Substitutions in a minibinder directed at an N-acetyltransferase domain-containing protein

The target was an N-acetyltransferase domain-containing protein from Gelatoporiaceae.

Target sequence, possibly a single domain: MSDEDRFKAYQEFRAERVAGLPDSLKPQKPPHSLALARQTPALPKLERILRAPYSFEPLPPRLHYGYPITVDRLQELALGLGYTPEVPMRSDLKAVAKVMNHIMGEVIEHPADLKLVYCEDKLVGIISLCTNWAPSARWKEIGPKLKEYLGEIEDPKWYLDMDHWYWRSDL

Starting binder sequence: LLEKVLGSQDFTDEERRTIRRRVGRRLRDVIEGARSGELSELFSSPEAARKAMKLATVLSIIKAEQEVAREQAEKERRR

Predicted structure:
């Protein structure tokens, strides 16, 4: 196989993998607009090109695997743990910390974070189990556990990070 | 973090000022809880304190954004 054939095969391989991505997640220079990035759909699975940088490929946008969650829902979960928020913020922080510690220590036995992501053109909180930048070997195990605890009907999805929403490269 | 959130959304100048004010108030309340000892478990070490402040910042942003969105919807409904 000639060098030209290998290069063409690589270009076709990359084009195929990129073609399956939402437009906002396709690599380009300059990066897509933030307005387009905010419209990125939740992904049921993580495409291979988004998983890890190769030595000659740019760093992909960061995506969080988890469930979007509202403050009202976090307070409801805290109440279920016997915690009643009475002082606006300090009590809410205490309540949310209790919920997060319970999830990490009892429900999934794994780290998790409360982060900010784009979902349906809105900035929302997410209980993040892992990212494509820092994947978990146990993501298939802990997803069902969190799903059951939260009473969710669908499996967790991948959501675009608020801060790291674009390909970081000079390509 | 807060300025990136404000830049990432289509807020009016009034909404931005309101969100900044409410986030600031909430973070001051958390600091008071840490100083008074009420939140001592969450602020028991420099590492714990850093994590607690990150969580408080995210939570206060989510709350402020939701409140502003709700208040705008109520104003439009009432006229």
């Amino acid at each position: 196989m000639s060098d030209e054939d290998r290069f063409k095969a690589y270009q076709e391989f990359r084009a195929e993998r990129v073609a399956g991505l939402p437009d906002s997640l396709k690599p380009q220079k300059p990066p897509h607009s933030l307005a387009l990035a905010r419209q990125t759909p939740a992904l049921p699975k993580l495409e291979r090109i988004l998983r890890a940088p190769y030595s000659f490929e740019p760093l992909p946008p960061r995506l969080h695997y988890g469930y979007p969650i509202t403050v009202d829902r976090l307070q409801e979960l805290a109440l279920g743990l016997g915690y009643t928020p009475e002082v606006p913020m300090r009590s809410d922080l205490k309540a949310v910390a209790k919920v997060m510690n319970h999830i990490m220590g009892e429900v999934i036995e794994h780290p998790a974070d409360l982060k900010l992501v784009y979902c349906e053109d809105k900035l929302v909180g997410i209980i993040s189990l892992c990212t494509n930048w820092a994947p978990s070997a146990r993501w298939k195990e802990i997803g069902p556990k969190l799903k059951e605890y939260l009473g969710e009907i669908e499996d967790p999805k991948w959501y675009l990070d608020m801060d790291h929403w674009y390909w970081r490269s000079d390509l | 973090l807060l300025e990136k959130v404000l830049g990432s959304q289509d807020f009016t100048d009034e909404e931005r000022r309101t969100i900044r004010r409410r986030v600031g108030r909430r973070l001051r309340d958390v600091i008071e809880g840490a100083r008074s000892g009420e939140l001592s478990e969450l602020f028991s070490s420099p590492e714990a304190a850093r994590k607690a402040m990150k969580l408080a910042t995210v939570l206060s942003i989510i709350k402020a954004e939701q409140e502003v969105a709700r208040e705008q919807a109520e104003k439009e409904r009432r006229r």

All structures and changes in binding were computed predictions, and none was measured.

1. The first trial changed binder alanine 56, which rested against target Leu93, to arginine. The variant's predicted grip was looser than that of the starting binder, which remained the working design. The binder adopted a different pose, with its arginine meeting target Met162 and forming a salt bridge with Asp163. A long, charged side chain probably could not fit beside target Leu93.

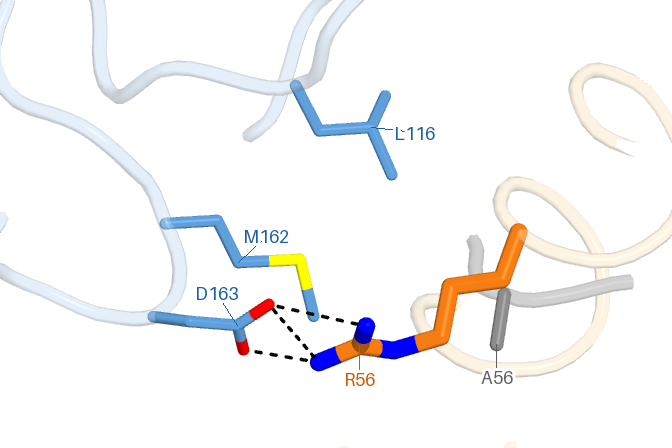
Alanine 56 to arginine, with the old binder overlaid on the new pose, the old side chain gray, the new orange, and target Leu116, Met162 and Asp163 blue. Throughout, dashed lines are the polar contacts of just the one model drawn; the text counts only contacts that most of the models share.

2. Binder glutamine 9, which grazed target Arg38, Tyr118, Asp121, Lys122 and Leu123, was changed to glutamate. The variant was expected to bind far more weakly than the working design. Glutamate held no stable contact, and binder Ser8 lost target Arg38 and Tyr118. Repulsion from target Asp121 may have displaced the loop.

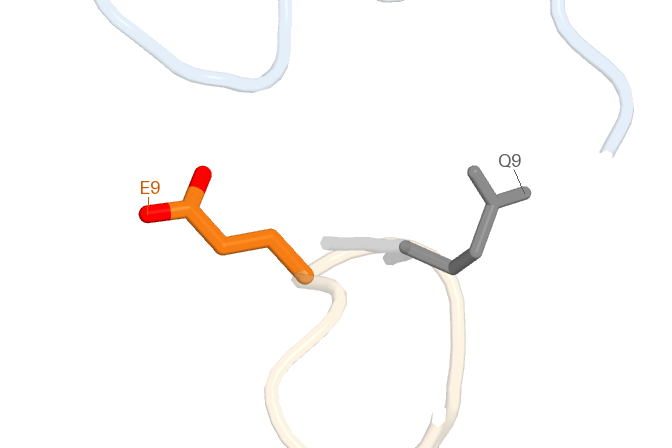
Glutamine 9 to glutamate, with the old binder overlaid on the new pose.

3. Binder leucine 59, packed among target Val71, Met89, Asp92 and Val96, was changed to arginine. On evaluation, this substitution hurt predicted binding severely. The binder could not be placed reliably, plausibly because this largely nonpolar site resisted burying a charge.

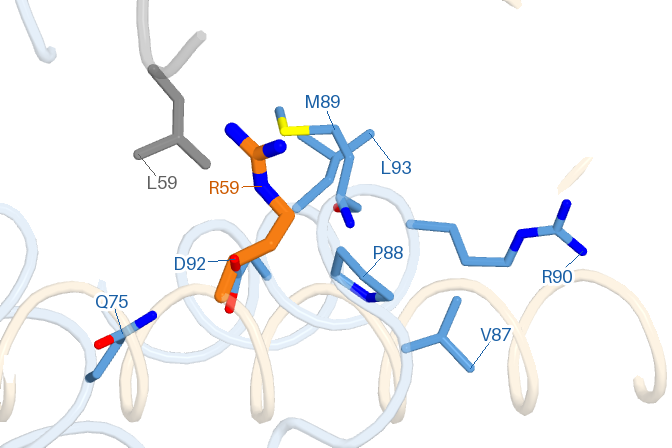
Leucine 59 to arginine, overlaid on the earlier pose, with target residues including Gln75, Met89 and Asp92.

4. Binder aspartate 29 was changed to tryptophan. The aspartate had lain against target Met89 and Arg90, holding the latter by a salt bridge and a hydrogen bond to its backbone. With tryptophan introduced, the modelled complex was weaker. The new residue touched target Met89 and hydrogen-bonded to Arg90 through its own backbone. Binder Glu32 took over the salt bridge, apparently an inadequate replacement.

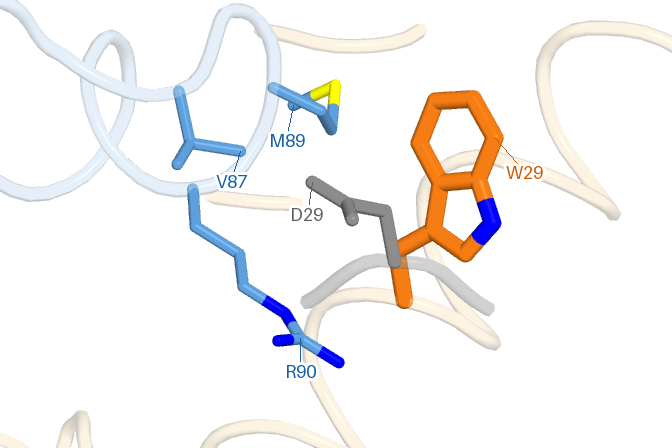
Aspartate 29 to tryptophan, with target Val87, Met89 and Arg90.

5. Binder glycine 33, in marginal contact with target Arg90, was changed to serine. The variant's computed grip was looser than before. Serine hydrogen-bonded to that arginine, but binder Asp29, Val30 and Glu32 lost packing against target Met89 or Arg90. The new bond seemingly cost more than it returned.

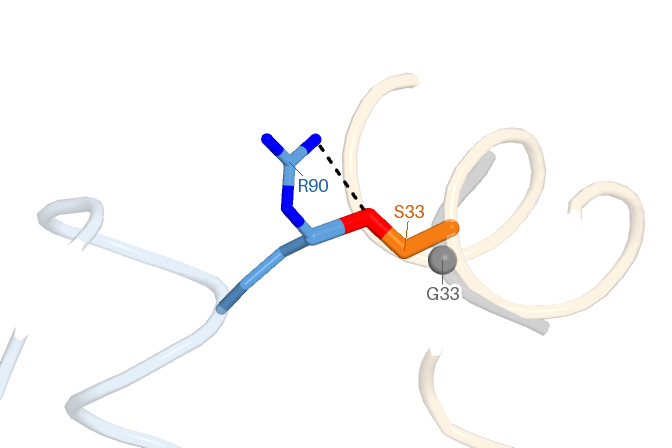
Glycine 33 to serine, with target Arg90.

6. Binder serine 60, which only brushed target Met89, was changed to aspartate. Much weaker binding was expected of this variant, and no dependable pose emerged. So faint an original contact did not explain the loss, although a charge may have been poorly tolerated beside the methionine.

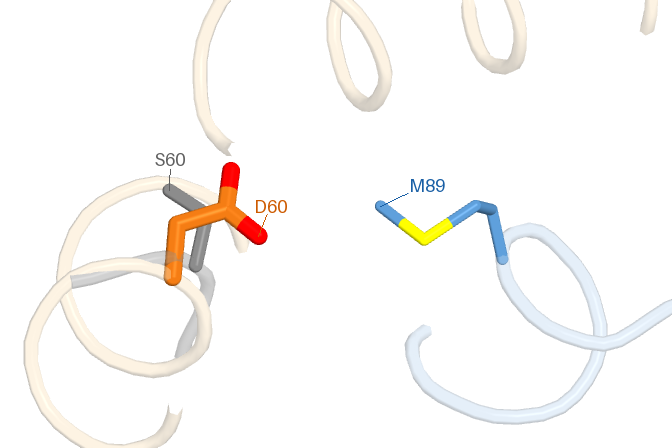
Serine 60 to aspartate, with target Met89.

7. This trial changed binder isoleucine 62 to methionine and glutamine 66 to glutamate. The isoleucine had contacted target Val71, Leu116 and Gly125, while the glutamine skimmed Thr70 and Val71. Evaluated together, the substitutions greatly helped predicted binding and entered the working design. Methionine reached target Ile69, Thr70, Val71, Leu114 and Gly125, and glutamate settled against Thr70 and Val71, hydrogen-bonding to the latter's backbone. Flexible nonpolar packing and a good hydrogen-bond acceptor could both have contributed, but neither was tested alone.

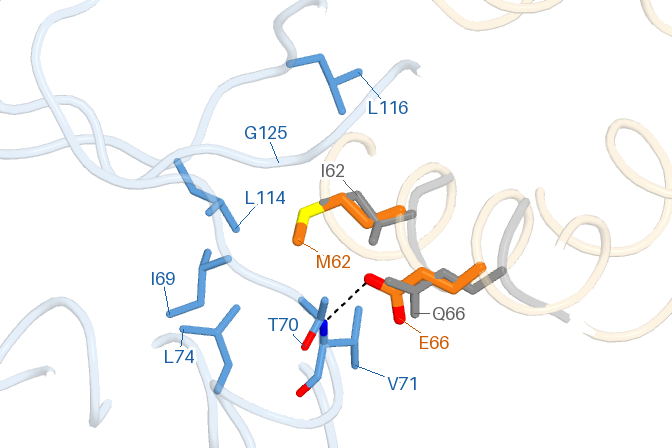
Isoleucine 62 to methionine and glutamine 66 to glutamate, with target residues including Ile69, Thr70, Val71 and Leu114.

8. Binder leucine 39, which leaned on target Arg90 and Lys94, was changed to alanine. Once this was introduced, the predicted complex was far weaker. Alanine reached only target Lys94, and binder Asp29 lost its salt bridge and other contacts with target Arg90. Leucine had probably braced the arginine's hydrocarbon stem, positioning it for those interactions.

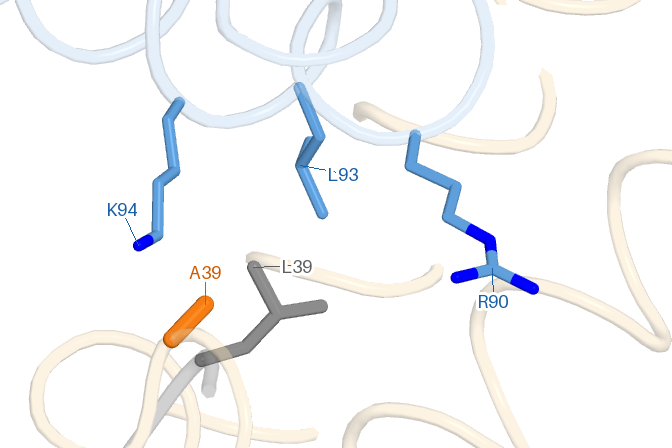
Leucine 39 to alanine, with target Arg90, Leu93 and Lys94.

9. Binder glutamine 9 to glutamate was combined with leucine 39 to asparagine. The glutamine had lightly touched the target around Arg38 and Leu123, and the leucine had supported Arg90 and Lys94. The variant's modelled grip was far looser. Glutamate merely grazed target Leu34, asparagine made only glancing contacts, and the binder's first helix lost interactions. Both positions had proved sensitive separately, so both substitutions probably contributed.

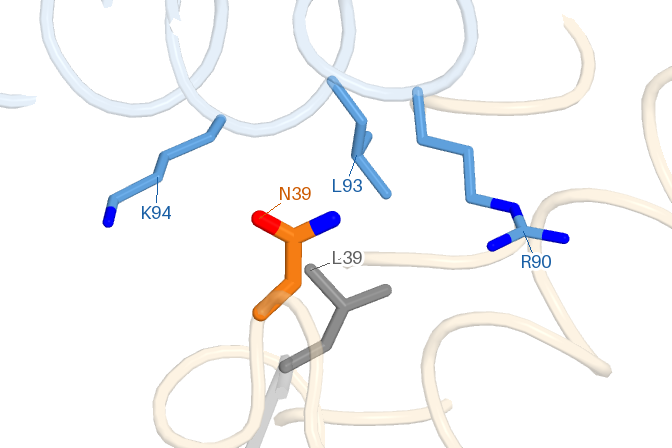
Leucine 39 to asparagine, with target Arg90, Leu93 and Lys94.

10. Binder leucine 59, still surrounded by target Val71, Met89, Asp92 and Val96, was changed to tyrosine. The variant was expected to bind more tightly and became the working design. Tyrosine kept those partners, added target Leu74 and Leu114, and hydrogen-bonded to Gln75 and Asp92. Its uncharged ring likely filled the site more completely, while its hydroxyl satisfied the polar neighbours.

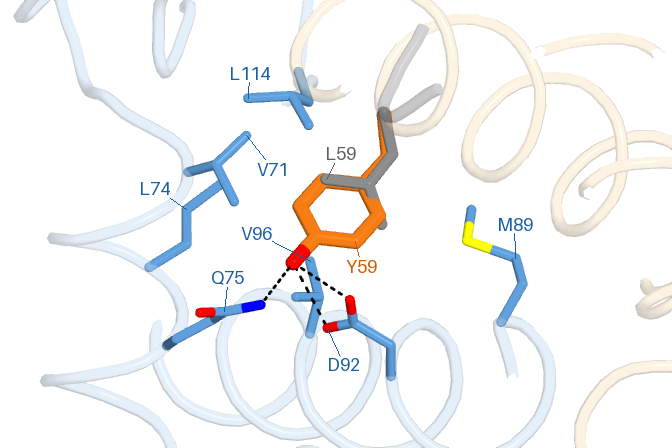
Leucine 59 to tyrosine, with target residues including Leu74, Gln75, Asp92 and Leu114.

11. This trial returned binder tyrosine 59 to leucine and changed arginine 70 to glutamate. The tyrosine had bonded to target Gln75 and Asp92, and the arginine had formed a salt bridge with Asp72. On evaluation, the pair greatly hurt computed binding. Leucine retained only target Val71, Asp92 and Val96, glutamate found no lasting partner, and binder Lys63 lost its salt bridge. Beyond the loss of tyrosine, repulsion between glutamate and target Asp72 probably added a penalty.

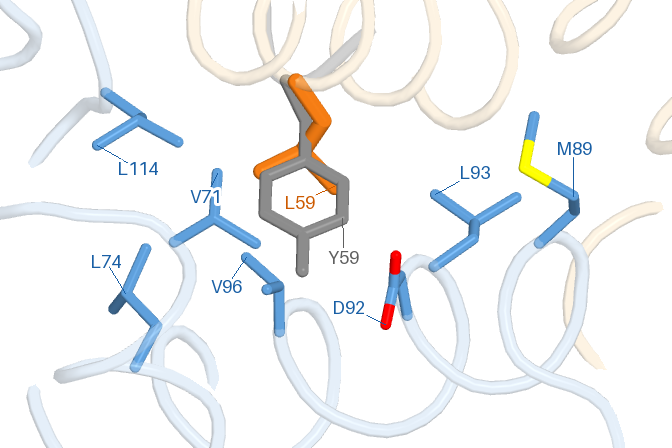
Tyrosine 59 to leucine, with target residues including Val71, Asp92 and Val96.

12. Binder arginine 70, paired with target Asp72, was changed to lysine. With lysine in place, the predicted complex was about as tight, and the working design kept arginine. The salt bridge persisted, suggesting that positive charge mattered more than side-chain shape.

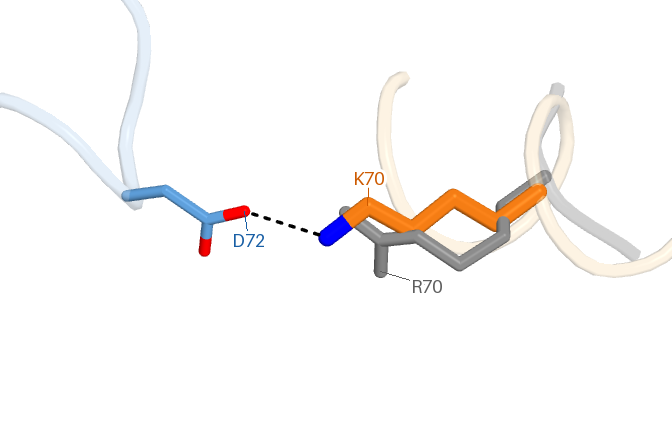
Arginine 70 to lysine, with target Asp72.

13. Binder lysine 63, which lay along target Val71 and Met89 and formed a salt bridge with Asp92, was changed to valine. The variant's predicted grip was looser. Valine touched only target Val71, evidently lacking the reach and charge of lysine. Binder Arg26 paired with target Asp92 instead, but apparently did not compensate.

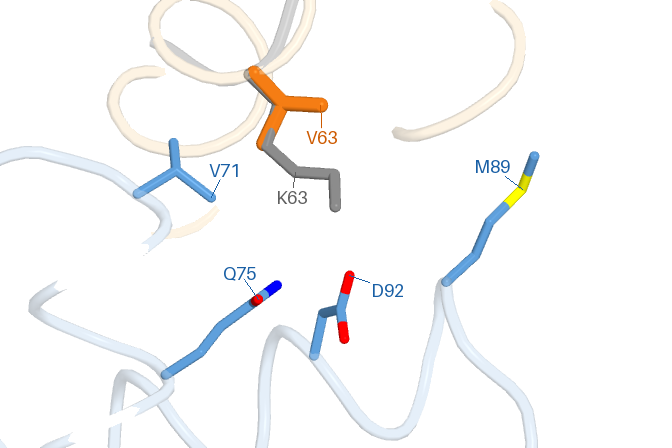
Lysine 63 to valine, with target Val71, Gln75, Met89 and Asp92.

14. Binder serine 8, which touched target Tyr118 and hydrogen-bonded through its backbone to Arg38, was changed to phenylalanine. The variant was expected to bind about as tightly and was not retained. The ring exchanged target Tyr118 for Leu34 and Met162, seemingly an even trade, while the backbone bond survived.

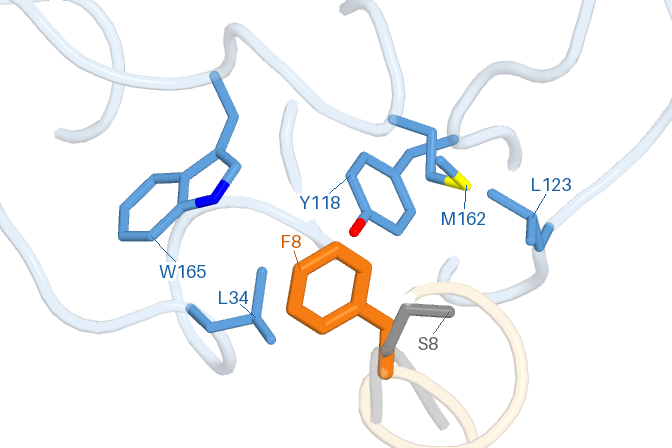
Serine 8 to phenylalanine, with target residues including Leu34, Tyr118 and Met162.

15. Binder glycine 33, at the fringe of target Arg90, was changed to glutamine. When evaluated, this hurt predicted binding. Glutamine scarcely reached target Arg90 and Ser91, while binder Arg26 and Asp29 lost contacts with target Met89. Like serine, it appeared to disturb its neighbours on the helix.

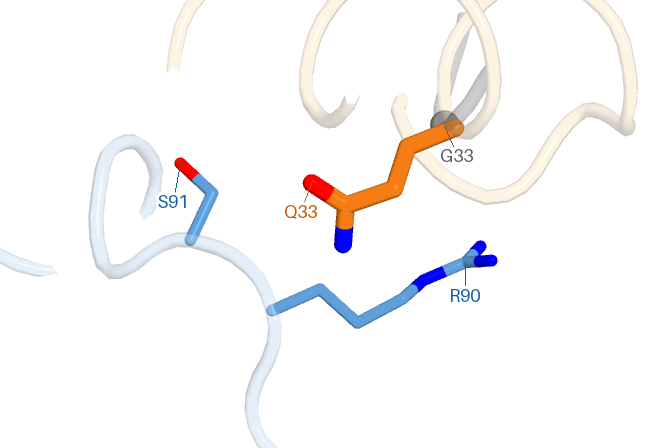
Glycine 33 to glutamine, with target Arg90 and Ser91.

16. Binder methionine 62 to lysine was combined with glutamate 66 to methionine. The original methionine had nestled among target residues including Ile69 and Leu114, and the glutamate had bonded to the Val71 backbone. When both substitutions were introduced, the modelled complex was far weaker. No trustworthy pose remained, so burial of a charge and loss of the hydrogen bond were only possible causes, and could not be separated.

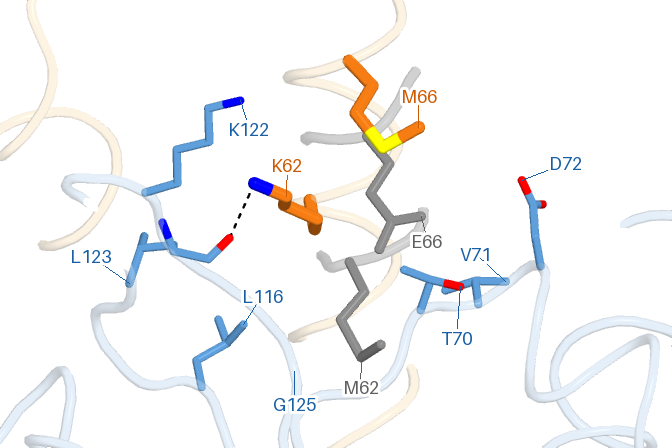
Methionine 62 to lysine and glutamate 66 to methionine, with target residues including Thr70, Val71 and Leu116.

17. Binder arginine 26 to tyrosine was combined with glycine 33 to alanine. The arginine had rested on target Met89, and the glycine had brushed Arg90. The variant's computed grip was essentially unchanged, and the working design stood. Tyrosine kept target Met89 and alanine packed against Arg90, while binder Asp29 and Glu38 lost some contacts. Gains and losses may have cancelled.

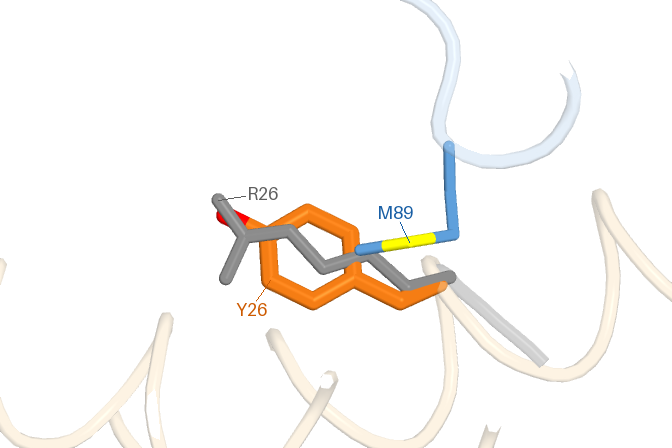
Arginine 26 to tyrosine, with target Met89.

The best design overall came from trial 10 and carried leucine 59 to tyrosine, isoleucine 62 to methionine and glutamine 66 to glutamate. It was predicted to bind far more tightly than the starting binder, through a confidently modelled interface.

Final binder sequence: LLEKVLGSQDFTDEERRTIRRRVGRRLRDVIEGARSGELSELFSSPEAARKAMKLATVYSIMKAEEEVAREQAEKERRR

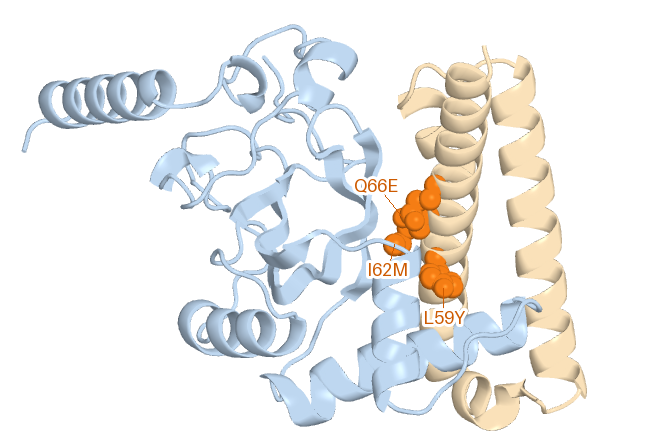
The final complex, with the target pale blue, the binder pale orange and the substituted side chains as orange spheres.

The predictions favored a binder whose fourth helix filled the nonpolar surface around target Val71, Val96 and Leu114 while satisfying nearby polar groups. This meant tyrosine at binder position 59, methionine at 62 together with glutamate at 66, lysine at 63 facing target Asp92, and arginine or lysine at 70 facing target Asp72. A second anchor, around target Arg90, called for aspartate at binder position 29 and a bulky nonpolar residue such as leucine at 39. Binder position 8, which bonded through its backbone, accepted either serine or phenylalanine.

The predictions disfavored arginine at binder positions 56 and 59, acidic residues at 9 and 60, and polar side chains at 33, where glycine or perhaps alanine fitted. Lysine at 62 and glutamate at 70 were also suspect, although each was tested only in combination. Overall, the models favored new contacts that left the neighbouring interactions intact.